# Nanobody variants against a gammaproteobacterial anti-sigma-factor antagonist

A lysine on the first strand of the target, an anti-sigma-factor antagonist from Gammaproteobacteria, was the most distinctive residue of the binding site. Its side chain formed a salt bridge with CDR1 of the starting nanobody, while its backbone hydrogen-bonded to CDR3.

Target sequence: MTIKISGRFDFSKHQDFINAYKAYPKGEMGFVVDLAEAEYMDSSAMGMLLQLREHSSKVKDSVVLANGNDAINEILKIANFGKLFLIK

Starting nanobody: QVQLQESGGGLVQAGGSLRLSCAASGRIDDDFSMGWFRQAPGKEREFVATVDLSDGRTVYADFVKGRFTLSRDNAKNMVYLQMNSLKPEDTAVYYCGAIRPRIDSSRGEPGVYWGQGTQVTVSS

Co-folded model of the target and the binder:
């Protein structure tokens, strides 16, 4: 299941982000968050990604963070998200 | 806006089959997944199956176990659920759902749409 982010990935997207995955069964699904069109990400977005992971199957690499720009990937690195997510 | 219209529900004996249809209209594009959810009395709505409109990948709930098949007509924005080997526990209102998992500021519309539902009743 792929969720695509365009523009700003911050708290203003919180409800839309939940609506993208909440109908799928908890604990059974893997997700890809495609950041190719994302321009910006903040700490609120990191919390939203952690919530998605809790909804996922929670096996290793159950949530993939893909195609982020250099600024986004630096934020993910500083937050040590490679321990919880597969970053591509 | 997206409108969803289900059809094909009804009363059937255990072991029987039904085929549900869903027609989607309005502002639907390849970013959507379409499929079926169901809600039995006193229970929460649960996932049955969806298909990604961009690549045709399908996902089924574990309880389906090959009994249901989701298909689509690419030209008509139609999805179908062929339900075989029906059991009394499959009795529910079946909802067509459309989920657009693209998070952006340009659309300004809900990312999830539901039909009105169609009743499926499986008697023993």

Numbering runs sequentially along each chain and follows no antibody scheme. Besides pairing with that lysine, K4, the binder's CDR3 reached a neighbouring target helix, and its framework lay against target A23, Y24, P25 and M29. All structures and effects on binding came from a prediction model and are plausible estimates, not measurements.

## 1. Positions 34 and 102

Swapping M to V at position 34 and R to V at position 102 gave a far weaker predicted binder. The variant could not be placed reliably on the target. Binder M34 had made no consistent contact, but R102 had rested against target K4 despite their shared charge, hydrogen-bonded to S6 and formed a salt bridge with E37. A valine side chain cannot make those polar bonds, although an effect of position 34 on the fold was also possible.

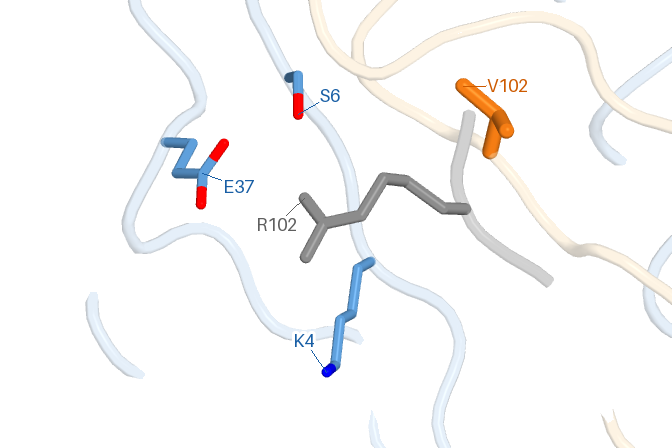
R to V at position 102, laid onto the earlier pose, with the old side chain gray, the new one orange and target K4, S6 and E37 blue. Each close-up shows one of several predicted models, with close polar atoms joined by dashes; the description keeps to bonds found in a majority of the models.

## 2. Positions 32 and 112

With F to Y at position 32 and V to D at position 112, the binder was predicted to bind far less tightly. Binder F32 had no persistent contact, V112 had leaned on target N19, and the variant found no dependable binding mode. The loss could not be assigned to either edit.

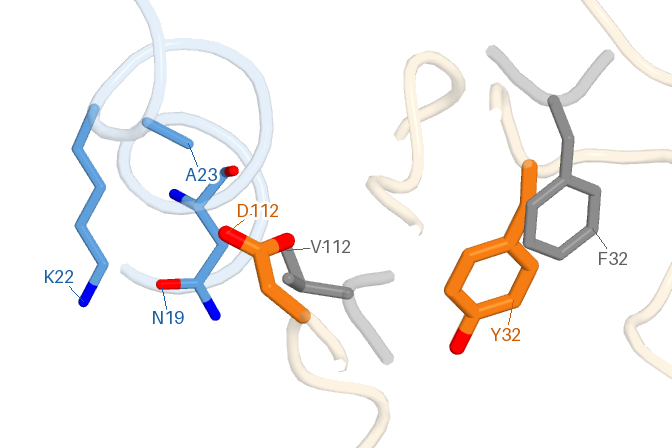
V to D at position 112 and F to Y at position 32, with target N19, K22 and A23.

## 3. Positions 29 and 101

According to the structural model, D to S at position 29 with P to I at position 101 increased binding, and both edits were carried forward. Binder position 29 made no lasting contact before or after. I101 kept the proline's backbone hydrogen bond with target K4 but lost its packing against M1, T2 and I3.

Elsewhere, binder D31 lost its salt bridge with target K4, binder V59 left target M29, and binder D62 no longer sat near the similarly charged target E28. Relief of that repulsion may have helped, but the contacts did not clearly explain the gain.

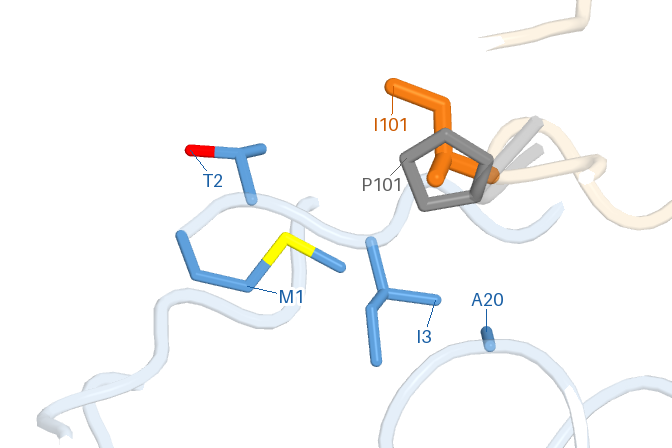
P to I at position 101, with target M1, T2, I3 and A20.

## 4. Position 99

Changing I to H at position 99 left a weaker predicted binder than the best design so far. The isoleucine had packed against target A20 and A23, whereas histidine touched A20 and Y24 and hydrogen-bonded to Y24. The new bond perhaps failed to repay the cost of burying a polar ring on a largely nonpolar patch.

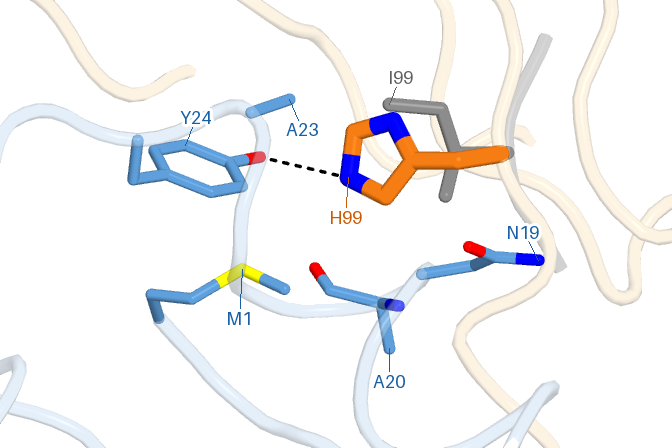
I to H at position 99, with target A20, A23 and Y24.

## 5. Position 32

With F to Y at position 32 alone, the modelled binder appeared to bind more tightly, and the edit was retained. Neither ring contacted the target consistently. However, binder S54 gained a hydrogen bond to target K4, and the charge of binder R102 was no longer close to that lysine. The added hydroxyl may have acted indirectly, by adjusting the surrounding loops.

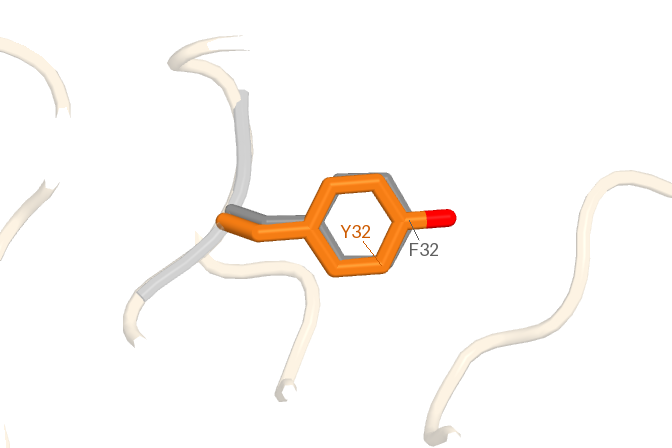
F to Y at position 32, with no target residue near enough to be drawn.

## 6. Position 101

In the structural model, I to P at position 101 greatly decreased binding, leaving no well-defined complex. Binder I101 had shared a backbone hydrogen bond with target K4, but so had proline in the starting design, so that contact did not explain the result. The rigid ring may have suited the loop less well once S29 and Y32 were present.

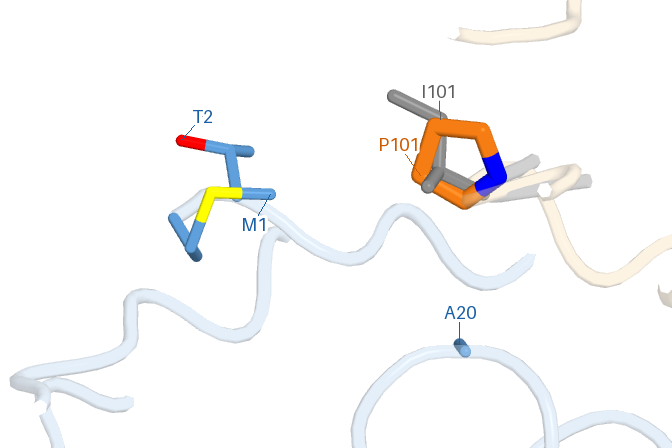
I to P at position 101, with target M1, T2 and A20.

## 7. Position 101

After a swap of I to S at position 101, the variant was predicted to bind much like the best design so far, which kept its isoleucine. Serine preserved the backbone hydrogen bond with target K4. That a small polar residue could replace a larger hydrophobic one suggested that this position worked mainly through its backbone.

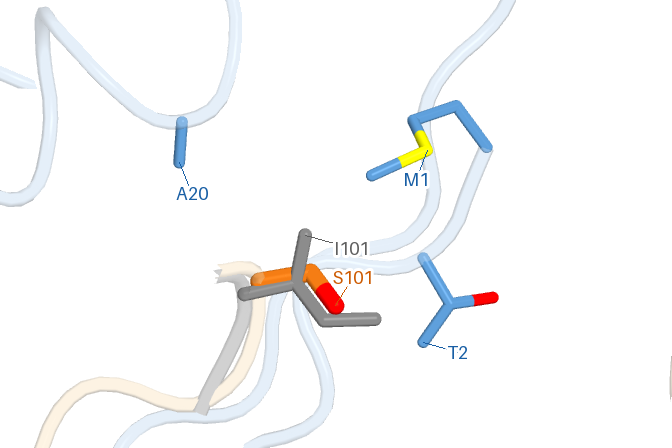
I to S at position 101, with target M1, T2 and A20.

## 8. Positions 99 and 101

With I to Y at position 99 and I to L at position 101, the binder was expected to bind much less tightly, and its placement became uncertain. Binder I99 had sat against target A20, and I101 had paired with the target K4 backbone. Tyrosine may have been too bulky beside the helix, in keeping with the histidine result, but leucine was not tested separately.

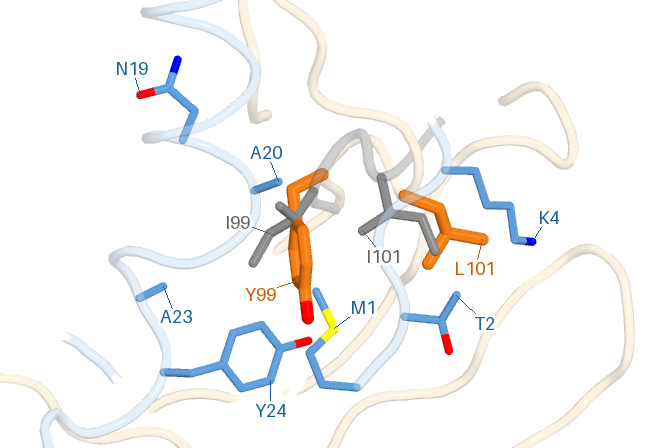
I to L at position 101 and I to Y at position 99, laid onto the earlier pose, with target K4, A20, A23 and Y24.

## 9. Positions 100 and 103

According to the model, R to H at position 100 with I to E at position 103 sharply decreased binding. No reliable complex emerged. Binder R100 had formed a salt bridge with target D16. Binder I103 had nestled among target I3, I5, K13, D16 and F17, with backbone hydrogen bonds to K4 and S6. Histidine is shorter than arginine and mostly neutral, and glutamate would bring charge into a partly hydrophobic pocket, so either edit could have been responsible.

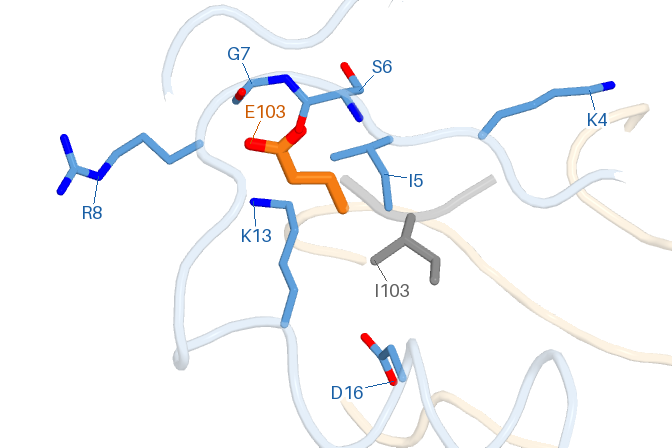
I to E at position 103, laid onto the earlier pose, with target K4, I5, S6, K13 and D16.

## 10. Position 103

Swapping I to W at position 103 produced a much weaker predicted binder with no settled position on the target. Hydrophobicity alone was evidently insufficient. The indole was probably too large for the space that isoleucine had filled between strand and helix, and may have disrupted the backbone pairing with target K4 and S6.

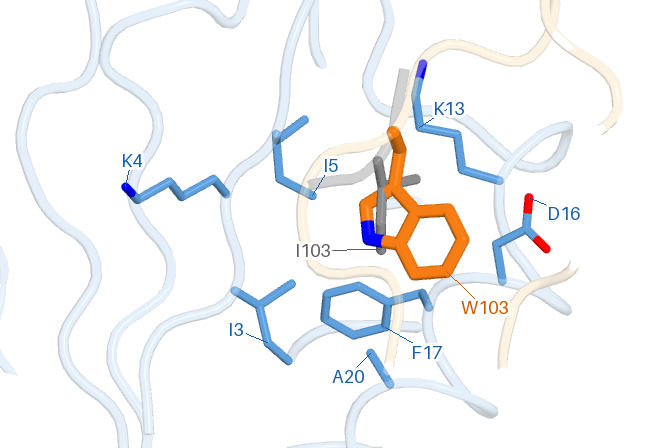
I to W at position 103, with target I3, I5, K13, D16 and F17.

## 11. Position 100

With R to W at position 100, the modelled binder appeared to bind far less tightly and could not be positioned with confidence. Tryptophan replaced a flexible, positive side chain with a bulky, neutral one that cannot form the salt bridge with target D16. That charge pair was probably important, although crowding could also have contributed.

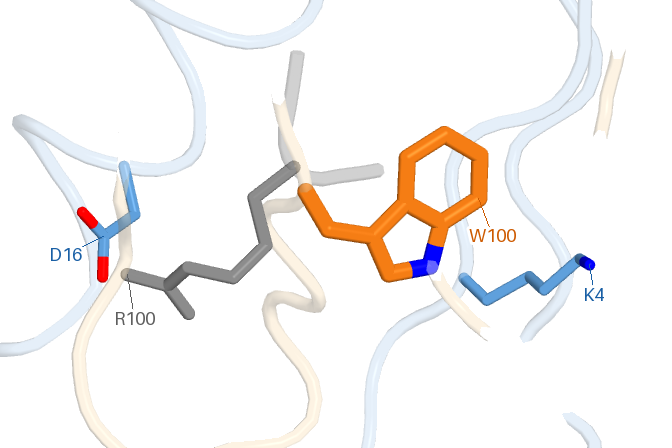
R to W at position 100, laid onto the earlier pose, with target K4 and D16.

## 12. Positions 103 and 104

According to the structural model, I to P at position 103 with D to L at position 104 greatly reduced binding, and no credible arrangement remained. Binder D104 had only grazed target S6 and K13, whereas I103 had paired with the target strand. Proline lacks the amide hydrogen used in such pairing, making it the likelier cause, though the edits were not separated.

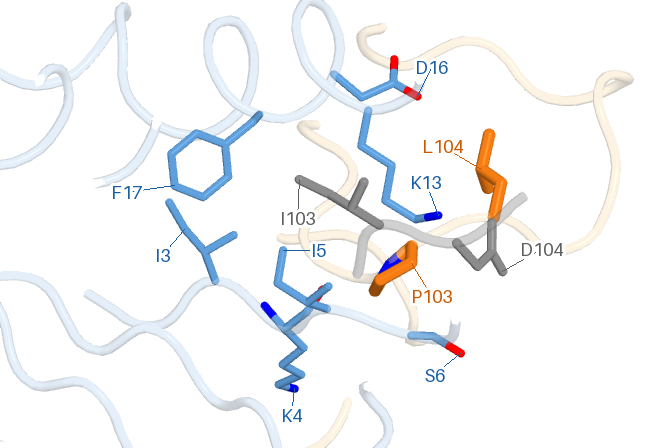
I to P at position 103 and D to L at position 104, laid onto the earlier pose, with target K4, I5, S6 and K13.

## 13. Position 111

Changing G to S at position 111 gave a stronger predicted binder, which became the best design so far. Glycine had merely brushed target N19, while serine packed against it and formed a hydrogen bond. A small hydroxyl is a natural partner for an asparagine amide, and it apparently outweighed the renewed closeness of the positive charges on binder R102 and target K4.

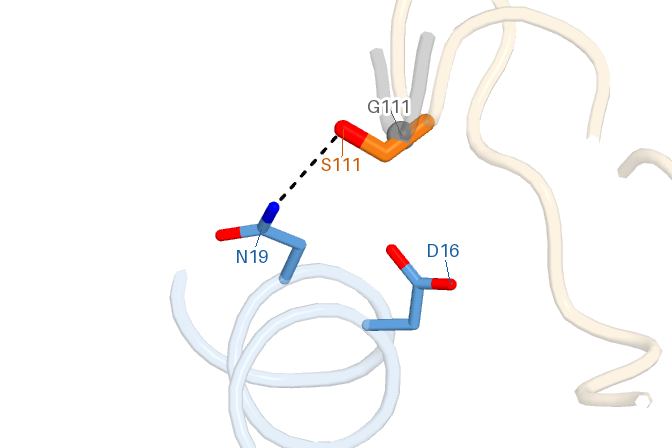
G to S at position 111, with target D16 and N19.

## 14. Positions 33 and 102

With S to K at position 33 and R to N at position 102, the binder was predicted to bind far less tightly. Binder position 33 traded a glancing contact with target Y24 for packing against M1. Binder N102 still lay against target K4 and hydrogen-bonded to S6, but lacked the salt bridge with E37. Target K4 also lost its salt bridge with binder D52 and its hydrogen bond with binder S54. These losses probably outweighed the removal of the arginine's repulsion with K4, though neither edit could be singled out.

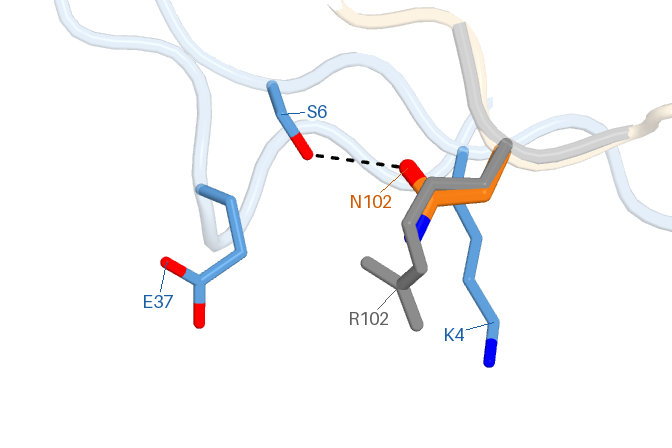
R to N at position 102, with target K4, S6 and E37.

## 15. Position 111

In the model, S to T at position 111 decreased binding. Threonine still touched target N19, but the hydrogen bond disappeared. Its extra methyl group may have turned the hydroxyl away from the amide.

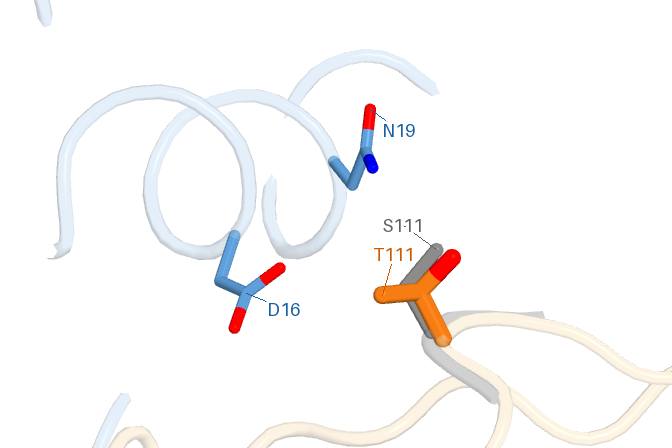
S to T at position 111, with target D16 and N19.

## 16. Position 112

Swapping V to D at position 112 yielded a stronger predicted binder, and the edit was kept. The valine no longer had a regular target contact, whereas aspartate hydrogen-bonded to target N19, and binder S111 added a backbone hydrogen bond to the same residue. Y32 and D112 had fared very poorly together in variant 2, so their value seemed to depend on the intervening edits, possibly including the adjacent S111.

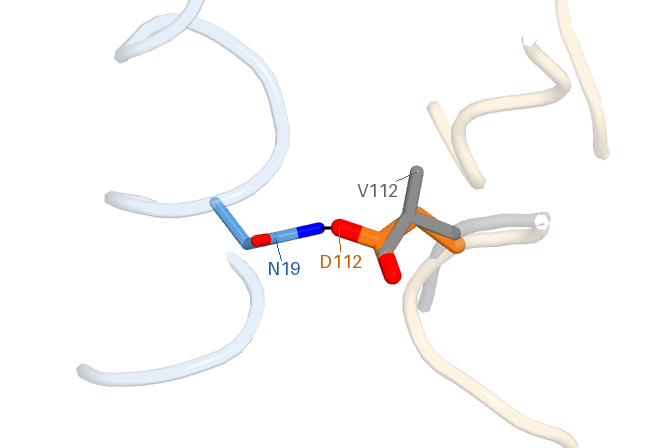
V to D at position 112, with target N19.

## The best design and what the target favored

Variant 16 was the best overall, with a confidently modelled interface and far better predicted binding than the start. It carried D to S at position 29, F to Y at position 32, P to I at position 101, G to S at position 111 and V to D at position 112.

Final nanobody: QVQLQESGGGLVQAGGSLRLSCAASGRISDDYSMGWFRQAPGKEREFVATVDLSDGRTVYADFVKGRFTLSRDNAKNMVYLQMNSLKPEDTAVYYCGAIRIRIDSSRGEPSDYWGQGTQVTVSS

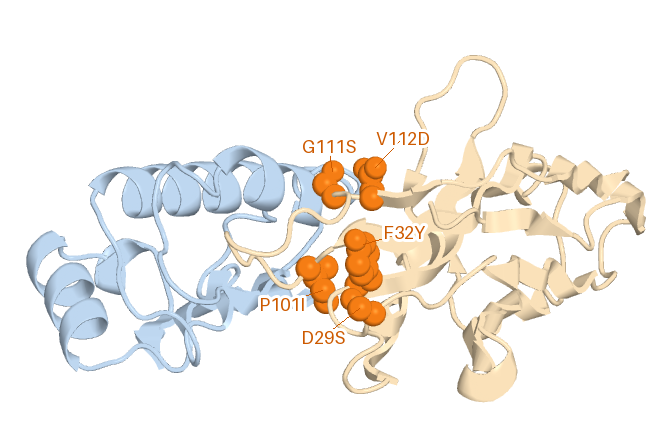
The whole final complex, with the target pale blue, the binder pale orange and side chains that differ from the start as orange spheres.

The predictions favored a CDR3 whose backbone paired with target K4 and S6 through binder positions 101 and 103. Position 101 accepted isoleucine or serine, while position 103 did best with isoleucine tucked between strand and helix. Binder arginines 100 and 102 matched target D16 and E37, and the small polar S111 and D112 engaged target N19. Around this core, binder D52 and S54 held target K4, and binder I99, F37 and F47 covered the target surface at A20, A23, Y24, P25 and M29. Binder Y32 seemed to help indirectly.

The predictions disfavored variants with rings at position 99, loss of either arginine, a bulky, charged or proline residue at 103, threonine at 111, or proline restored at 101. Several of these were tested only alongside another edit, and the same residue could fare differently as the rest of the binder changed.